Q: The target is the flagellar biosynthesis chaperone FliT from an unclassified Shewanella.

Target sequence: MTSQQSALAQVNQDVAATLAALANTPSEDVNSDDLVSKLQELSLQRQNILDVLLADETLTDVSFWQEQWQLTQTFSQGAIEARDHRQSLLHAGRQTTRHINMYQSIDDNR

Starting nanobody, numbered sequentially: DVQLQASGGGSVQAGGSLRLSCVASQNISNFPMMGWYRQVPGSQRERVALIAFGGIYYAGSVEGRFTISRDNAKNSIYLQMNNLKPEDSAVYYCRALANSDYWGQGTQVTVSS

Structure prediction before any mutation:
Amino acid sequence: MTSQQSALAQVNQDVAATLAALANTPSEDVNSDDLVSKLQELSLQRQNILDVLLADETLTDVSFWQEQWQLTQTFSQGAIEARDHRQSLLHAGRQTTRHINMYQSIDDNR
Amino acid sequence: DVQLQASGGGSVQAGGSLRLSCVASQNISNFPMMGWYRQVPGSQRERVALIAFGGIYYAGSVEGRFTISRDNAKNSIYLQMNNLKPEDSAVYYCRALANSDYWGQGTQVTVSS
Repeated sequence: MTSQQSALAQVNQDVAATLAALANTPSEDVNSDDLVSKLQELSLQRQNILDVLLADETLTDVSFWQEQWQLTQTFSQGAIEARDHRQSLLHAGRQTTRHINMYQSIDDNR
Repeated sequence: DVQLQASGGGSVQAGGSLRLSCVASQNISNFPMMGWYRQVPGSQRERVALIAFGGIYYAGSVEGRFTISRDNAKNSIYLQMNNLKPEDSAVYYCRALANSDYWGQGTQVTVSS
């Protein structure tokens, strides 16, 4: 319980706020592109913080990790819904977009 | 309710290899965390390797020698242990964090010098 846990809490709030803003922003709006970029940056930052906390072998609190897992599922669903609302293949969470890279690789190899 | 069965332990000389398996009674694709822990008598369990949140993490003492992997089709995780040392001797436990915290029974690994 550390500065990294405080940073994680802040990033979680920022991800949630960004997803809510994306849900309320039309897809052609230039702010929509900025929000997608912000979400991608926040998602990478969140994963980096989780990596540090997961490397800490003394942090064994089950309820803390279940809470972070629930948030991860909520954020992933929010990103999917934001993508569907925009009627595009834009993927707001980069950590959930590995399938897009695989599809692009397959198309390049055709 | 998730049941975990660990296997693959045994005796091996230093420098040898073993592969541990842990089979879950349910689909593991939605499990946030699965991993391997070990315990030497008289000591606390220590984390050896973890798959969590899209990443893989190792204890410093095993990094480069051990590899954790996951096969969702077989509801299993594995621990490939190479270049084994006597200090790796322990009971190895599989753990899964799903809707609750689940532990397997353990499998003994003994490394003789």

A: Nothing here is measured in a lab: the structures are computed, and each effect is called from the predicted interface.

Q: The first candidate is L50A/F53Y/A59D/L97Y. In CDR2, binder L50 grazes target L54, and binder A59 has no steady contact. Binder F53 lies against target L50, L54, W65, Q68, W69 and T72, its backbone hydrogen-bonding to Q47. In CDR3, L97 rests on target V62 and W65. Is the set positive, negative or null for affinity?

A: Negative, the model predicts, and it cannot place the binder reliably. Two larger, more polar side chains may suit this hydrophobic patch poorly, but no replacement is isolated.

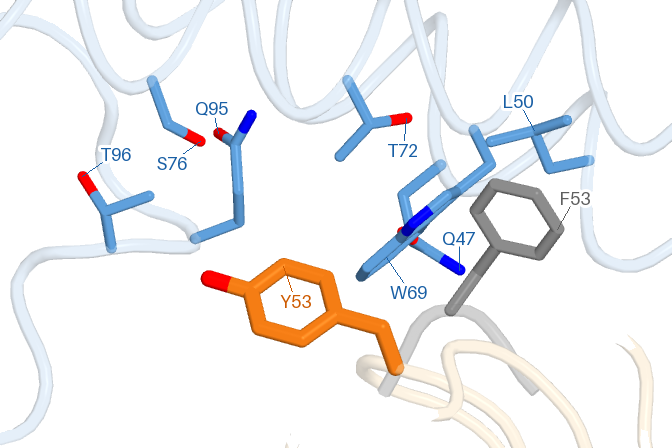
F53Y laid onto the earlier pose, old side chain gray and new orange, with target residues including Q47, L50, W69 and T72 in blue. Here and below, any dashes link polar atoms that lie close in one sampled model; the text follows the consensus of the predictions, so the two can differ.

Q: Binder N30, in CDR1, brushes target W69, while binder L50 grazes target L54 and binder A52 sits against it. Would ordering N30R/L50F/A52T give me a better binder?

A: No, a worse one is expected, with no dependable pose. Added bulk around target L54 is one possible cause.

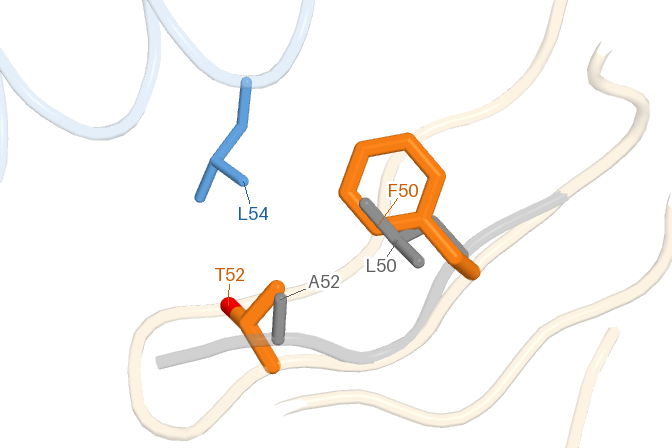
A52T and L50F overlaid on the earlier pose beside target L54.

Q: Binder P32 rests on target W69, binder L97 on target V62 and W65, and the backbone of binder A98 hydrogen-bonds to target Q66. Is P32R/L97F/A98V a better binder than the best design so far?

A: No, it is predicted to be poorer, and its placement is uncertain. All three side chains grow, which may crowd the target's helix.

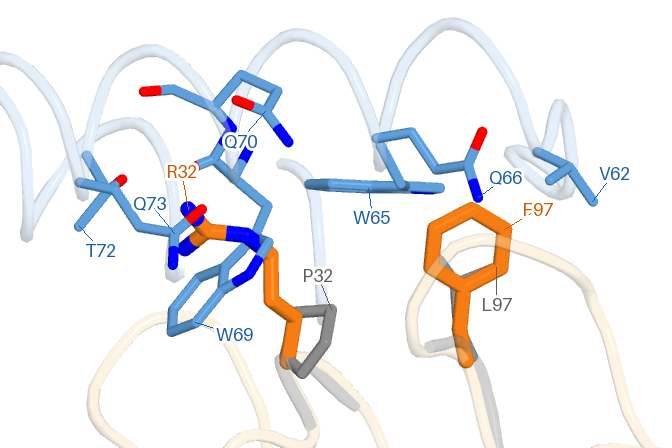
P32R and L97F on the earlier pose, near target V62, W65, Q66 and W69.

Q: P32L/L50F/F53I/L97T alters the binder's contacts with target W69, L54, the patch around W65, and V62. I only have budget for improved binding. Does it qualify?

A: It doesn't; predicted binding goes down, and no clear pose emerges. Losing the ring at 53 and shortening 97 could cost hydrophobic contact, though the four effects cannot be separated.

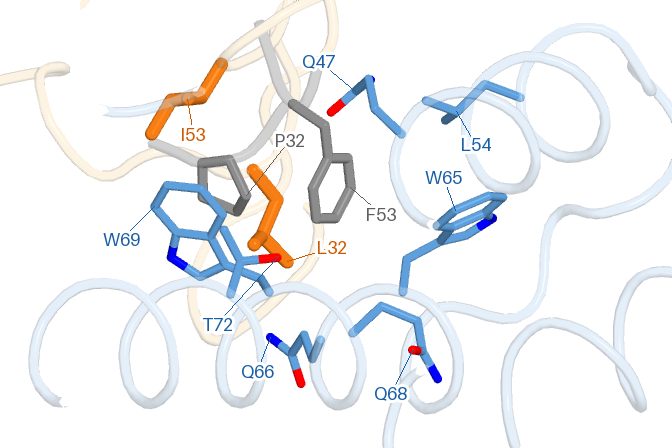
F53I and P32L on the earlier pose, near target L54, W65 and W69.

Q: Binder D101, in CDR3, only skims target V62. Is D101G better, worse or the same?

A: Worse in the prediction, without a reliable pose. So faint a contact does not explain this; glycine might loosen the loop.

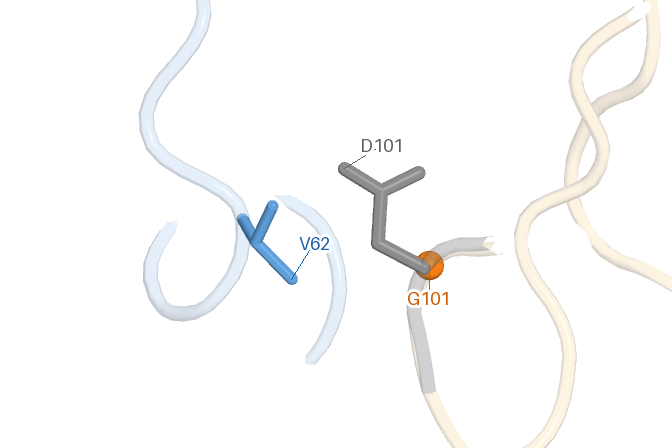
D101G overlaid on the earlier pose beside target V62.

Q: Binder L97 sits against target V62 and W65. Does L97R strengthen the hold?

A: No, modelled binding gets weaker and the pose becomes uncertain. A long, charged side chain probably suits these nonpolar neighbours less well than leucine.

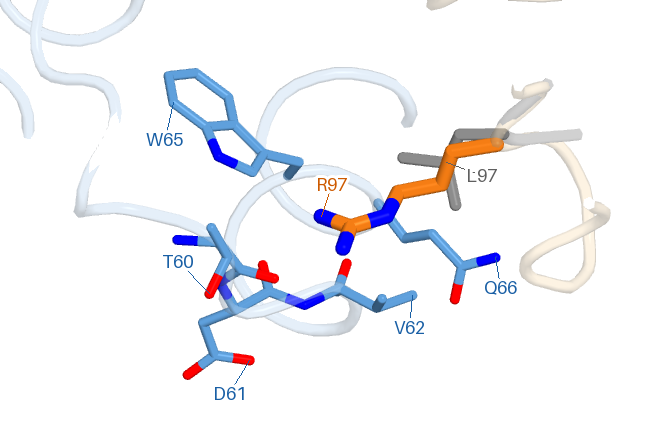
L97R on the earlier pose, with target T60, D61, V62, W65 and Q66.

Q: Binder M33 lies against target L54 and W65, while binder N30 and R95 brush target W69 and T60, respectively. How does N30F/M33I/R95A rate for affinity?

A: Most likely negative, by the prediction, which offers no trustworthy pose. Branched isoleucine may fit less easily than flexible methionine, but either other replacement could be responsible.

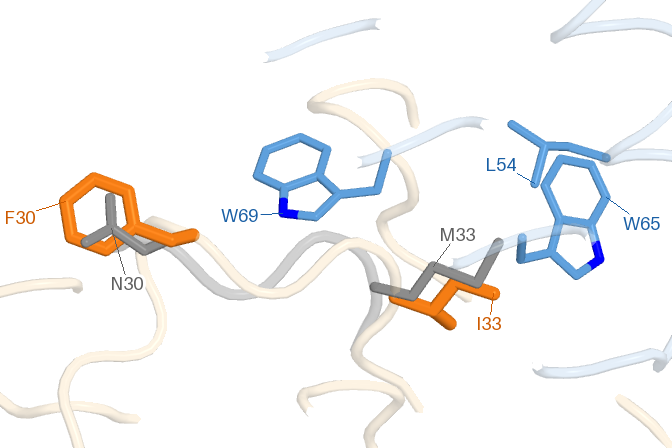
M33I and N30F on the earlier pose, with target L54, W65 and W69.

Q: M33L/L50Y/R95N/D101S replaces that same methionine, plus binder residues that lightly touch target L54, T60 and V62. Would ordering it get me a better binder?

A: No, the model expects a worse one and cannot settle its position. The cause is unresolved, and the starting sequence remains the best design so far.

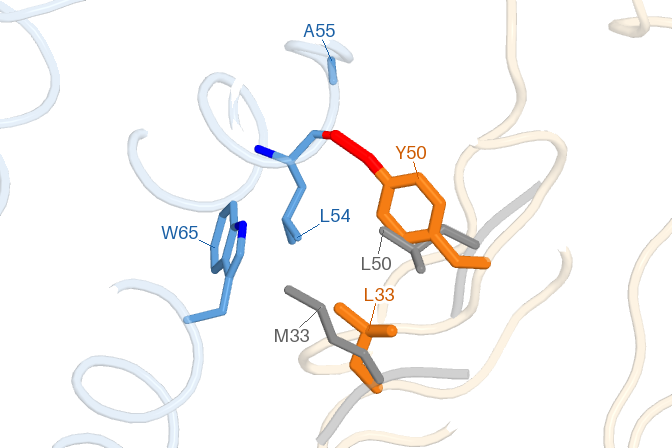
M33L and L50Y with target L54, A55 and W65.

Q: Binder P32 rests on target W69. Is the P32A version the better binder?

A: Yes, it is predicted to be far better, and it is carried forward. Alanine still rests on target W69, so the contact alone does not explain the gain. Removing proline's backbone constraint may help CDR1 settle in this particular sequence.

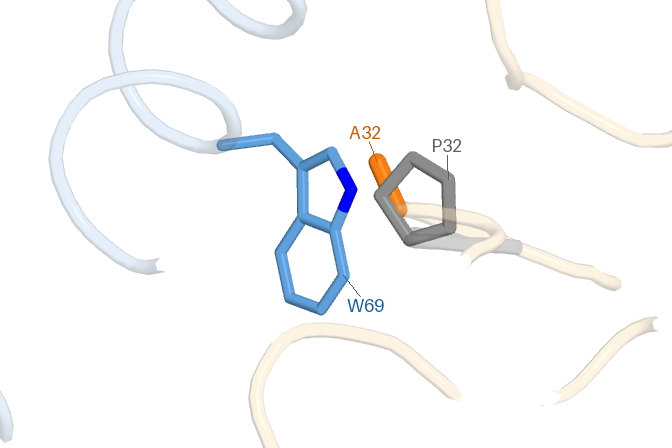
P32A beside target W69.

Q: Binder A52 sits against target L54. Does A52G earn a place in my budget?

A: It doesn't; predicted binding falls sharply, leaving no dependable pose. Glycine removes a methyl group and frees the backbone, which may be costly when nothing else changes to support CDR2.

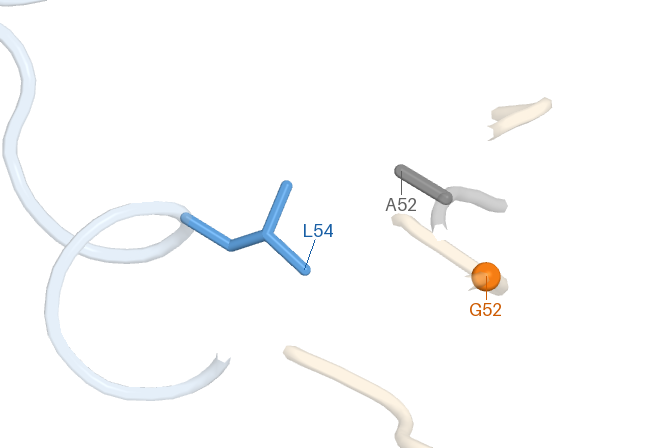
A52G beside target L54.

Q: In the best design so far, binder A98 just grazes target Q66. Is A98Y better, worse or the same?

A: Worse, as modelled. Binder Y98 makes a backbone hydrogen bond to target Q66, but that does not involve the ring, and the contacts leave the loss unexplained.

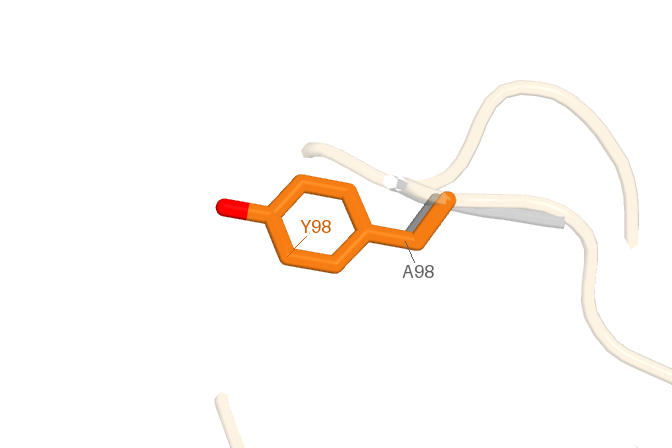
A98Y, with no target residue close enough to draw.

Q: Binder F53 nestles among target L50, L54, W65, Q68 and W69, with a backbone hydrogen bond to Q47. Does F53I tighten the grip?

A: No, computed binding gets much weaker, and the binder cannot be placed reliably. Hydrophobicity alone seems insufficient: a broad, flat ring probably fits among the tryptophans and leucines better than a short, branched chain.

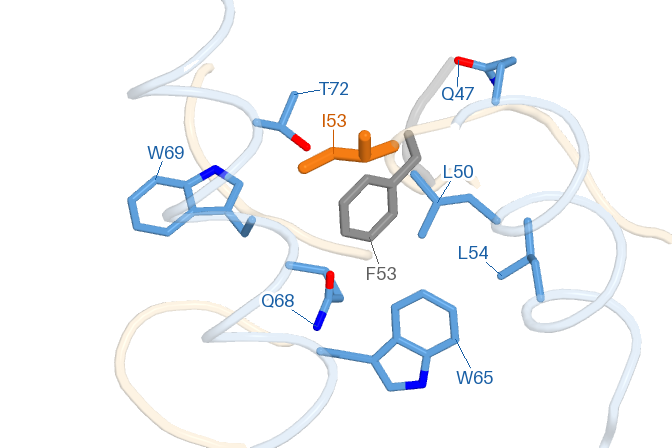
F53I among target Q47, L50, L54, W65, Q68, W69 and T72.

Q: Binder F31, in CDR1, scarcely reaches target W69. Is F31I positive, negative or null?

A: Negative for predicted affinity. Isoleucine keeps the same faint contact, so the interface gives no explanation. The phenylalanine may help shape the loop.

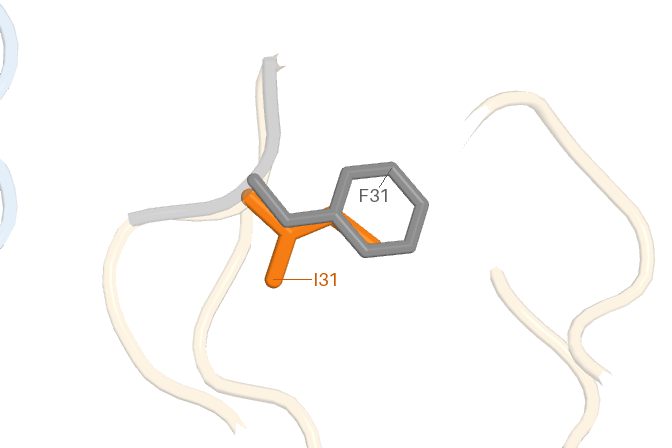
F31I, with no target residue near enough to show.

Q: Binder A32 lies against target W69. Would I get a better binder by ordering A32M?

A: No, a far worse one is predicted. Methionine reaches target W65, Q66 and W69, but the pose shifts. Binder N30 loses its backbone hydrogen bond to target W69, and binder L97 and D101 lose their packing against target Q66 and V62, respectively. The longer side chain seems to gain contacts by displacing its neighbours.

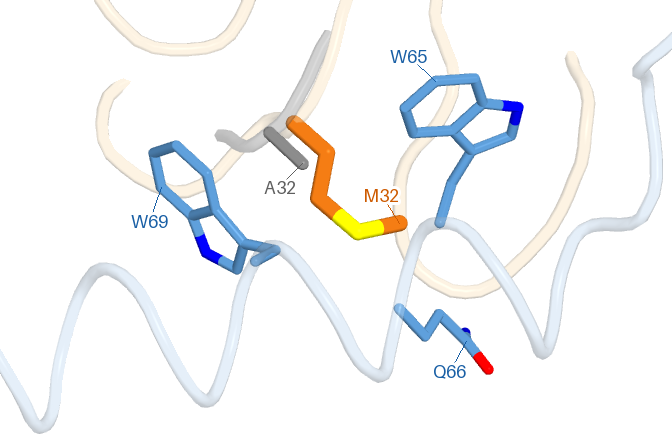
A32M with target W65, Q66 and W69.

Q: L50F/A59L/A98M/S100T changes marginal contacts: binder L50 with target L54, binder A59 with target E57, and binder A98 and S100 with target Q66. Does it beat the best design so far?

A: No, it is modelled as the poorer binder. Binder F50 now presses on target L54, binder L59 has no steady partner, and binder M98 and T100 merely brush target Q66 and V62. Binder D101 stops packing against target V62. The added bulk apparently buys little, though no single cause stands out.

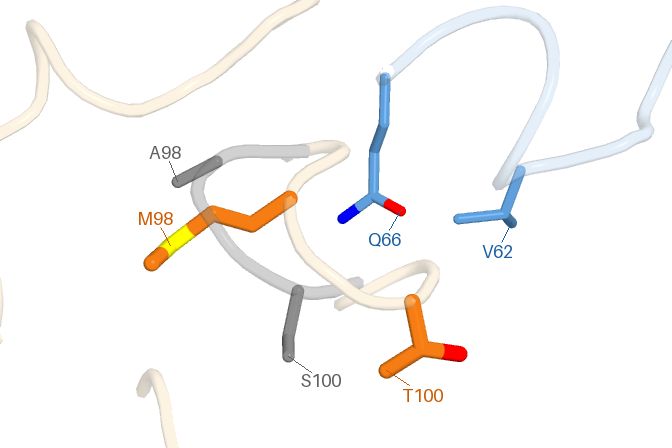
A98M and S100T with target V62 and Q66.

Q: Binder R95, in CDR3, now skims target V62. Does R95E qualify for my budget?

A: It doesn't; expected binding drops steeply, with no clear pose. That light contact cannot account for it. Reversing the charge might disturb CDR3 or repel acidic target residues such as E57 and D61.

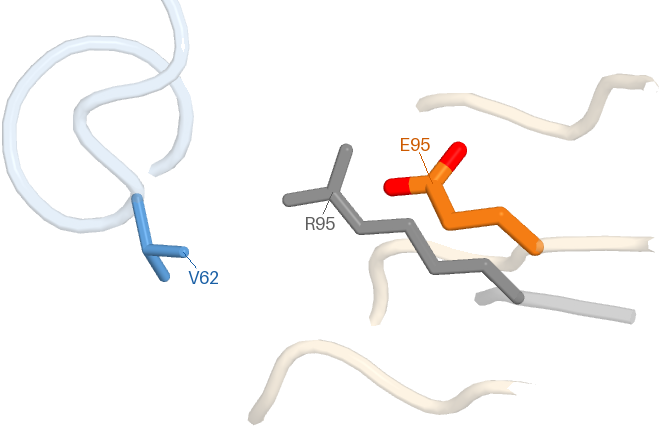
R95E beside target V62.

Q: Binder S29 and A98 graze target W69 and Q66, binder A52 sits against target L54, and binder G55 has no steady contact. Is S29G/A52G/G55S/A98Y better, worse or the same?

A: Better, by the prediction, and all four are carried forward. In CDR2, binder S55 hydrogen-bonds to target Q47 and D51, while the backbone of binder Y98 bonds to target Q66. Binder G29 and G52 only brush target W69 and L54.

Serine's hydroxyl suits an amide and a carboxylate, making it a plausible contributor, but it is not tested alone. A52G and A98Y each do harm singly, so a replacement that loses by itself can still belong to a winning combination.

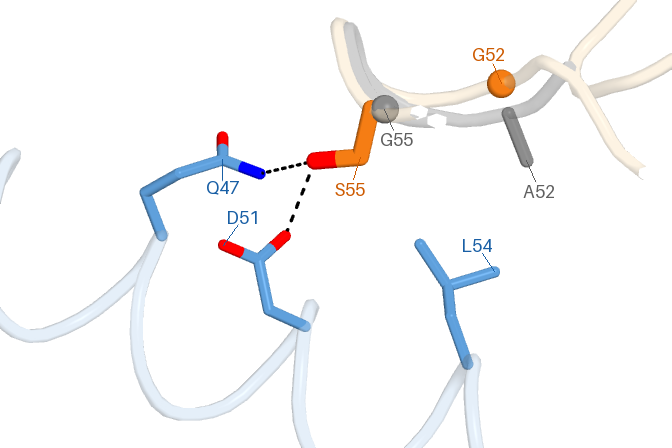
G55S and A52G with target Q47, D51 and L54.

Q: Binder A32 rests on target W69, binder Y57 now lies against target A55 and hydrogen-bonds to E57, and binder N99 grazes target Q66. Does A32P/Y57I/N99D strengthen binding?

A: Yes, predicted binding strengthens, and this becomes the best design so far. The restored proline rests on target W69, binder I57 covers target L54 and A55, and binder D99 skims target V62 and Q66. Binder L50 now packs against target L54, while binder D101 loses its packing with target V62.

Closer hydrophobic contact around target L54 may outweigh the lost hydrogen bond. Whether proline now helps or is merely tolerated is unknown.

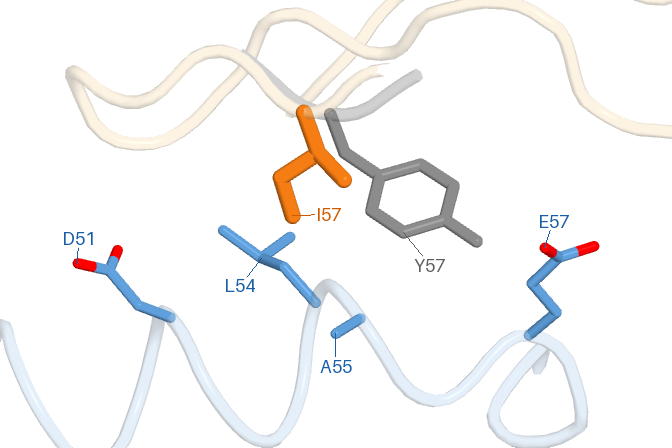
Y57I with target D51, L54, A55 and E57.

Q: Binder N30 makes a backbone hydrogen bond to target W69, binder P32 rests on that tryptophan, and binder L97 lies against target V62 and W65. How would you rate N30W/P32W/L97I for affinity?

A: Strongly negative in the model, with no reliable pose. Tryptophan may be too large at 32, in keeping with the other bulky replacements there, although all three could contribute.

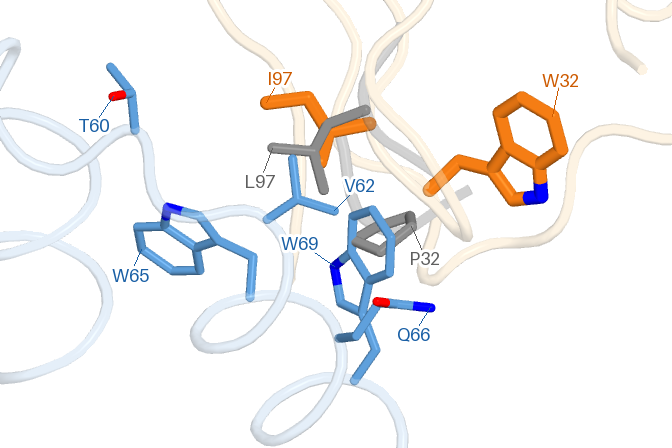
L97I and P32W with target T60, V62, W65, Q66 and W69.

Q: Which design comes out best overall?

A: The one carrying S29G/A52G/G55S/Y57I/A98Y/N99D. It is predicted to bind far better than the start, with a confidently modelled interface.

Final sequence: DVQLQASGGGSVQAGGSLRLSCVASQNIGNFPMMGWYRQVPGSQRERVALIGFGSIIYAGSVEGRFTISRDNAKNSIYLQMNNLKPEDSAVYYCRALYDSDYWGQGTQVTVSS

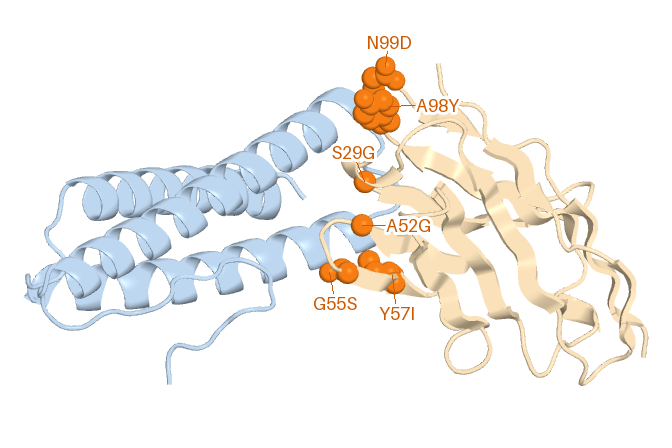
The whole final complex, target pale blue and binder pale orange, with side chains that differ from the start as orange spheres.

Q: What does this target want from a binder?

A: The predictions favor close hydrophobic cover of the helical surface around target L54, W65 and W69. On the binder, that means phenylalanine at 53, leucine at 97, and compact alanine or proline at 32. Binder M33, L50 and I57 surround target L54, though none is tested alone.

Around that core, they favor hydrogen bonds: binder S55 with target Q47 and D51, framework R47 of the binder with the backbone of target L54, and backbone bonds from binder N30, F53 and Y98 to target W69, Q47 and Q66, respectively.

They disfavor bulk at binder position 32, isoleucine at 31 or 53, arginine at 97, glutamate at 95 and glycine at 101, so even residues with little target contact deserve care. A52G and A98Y come out ahead only in combination with other replacements.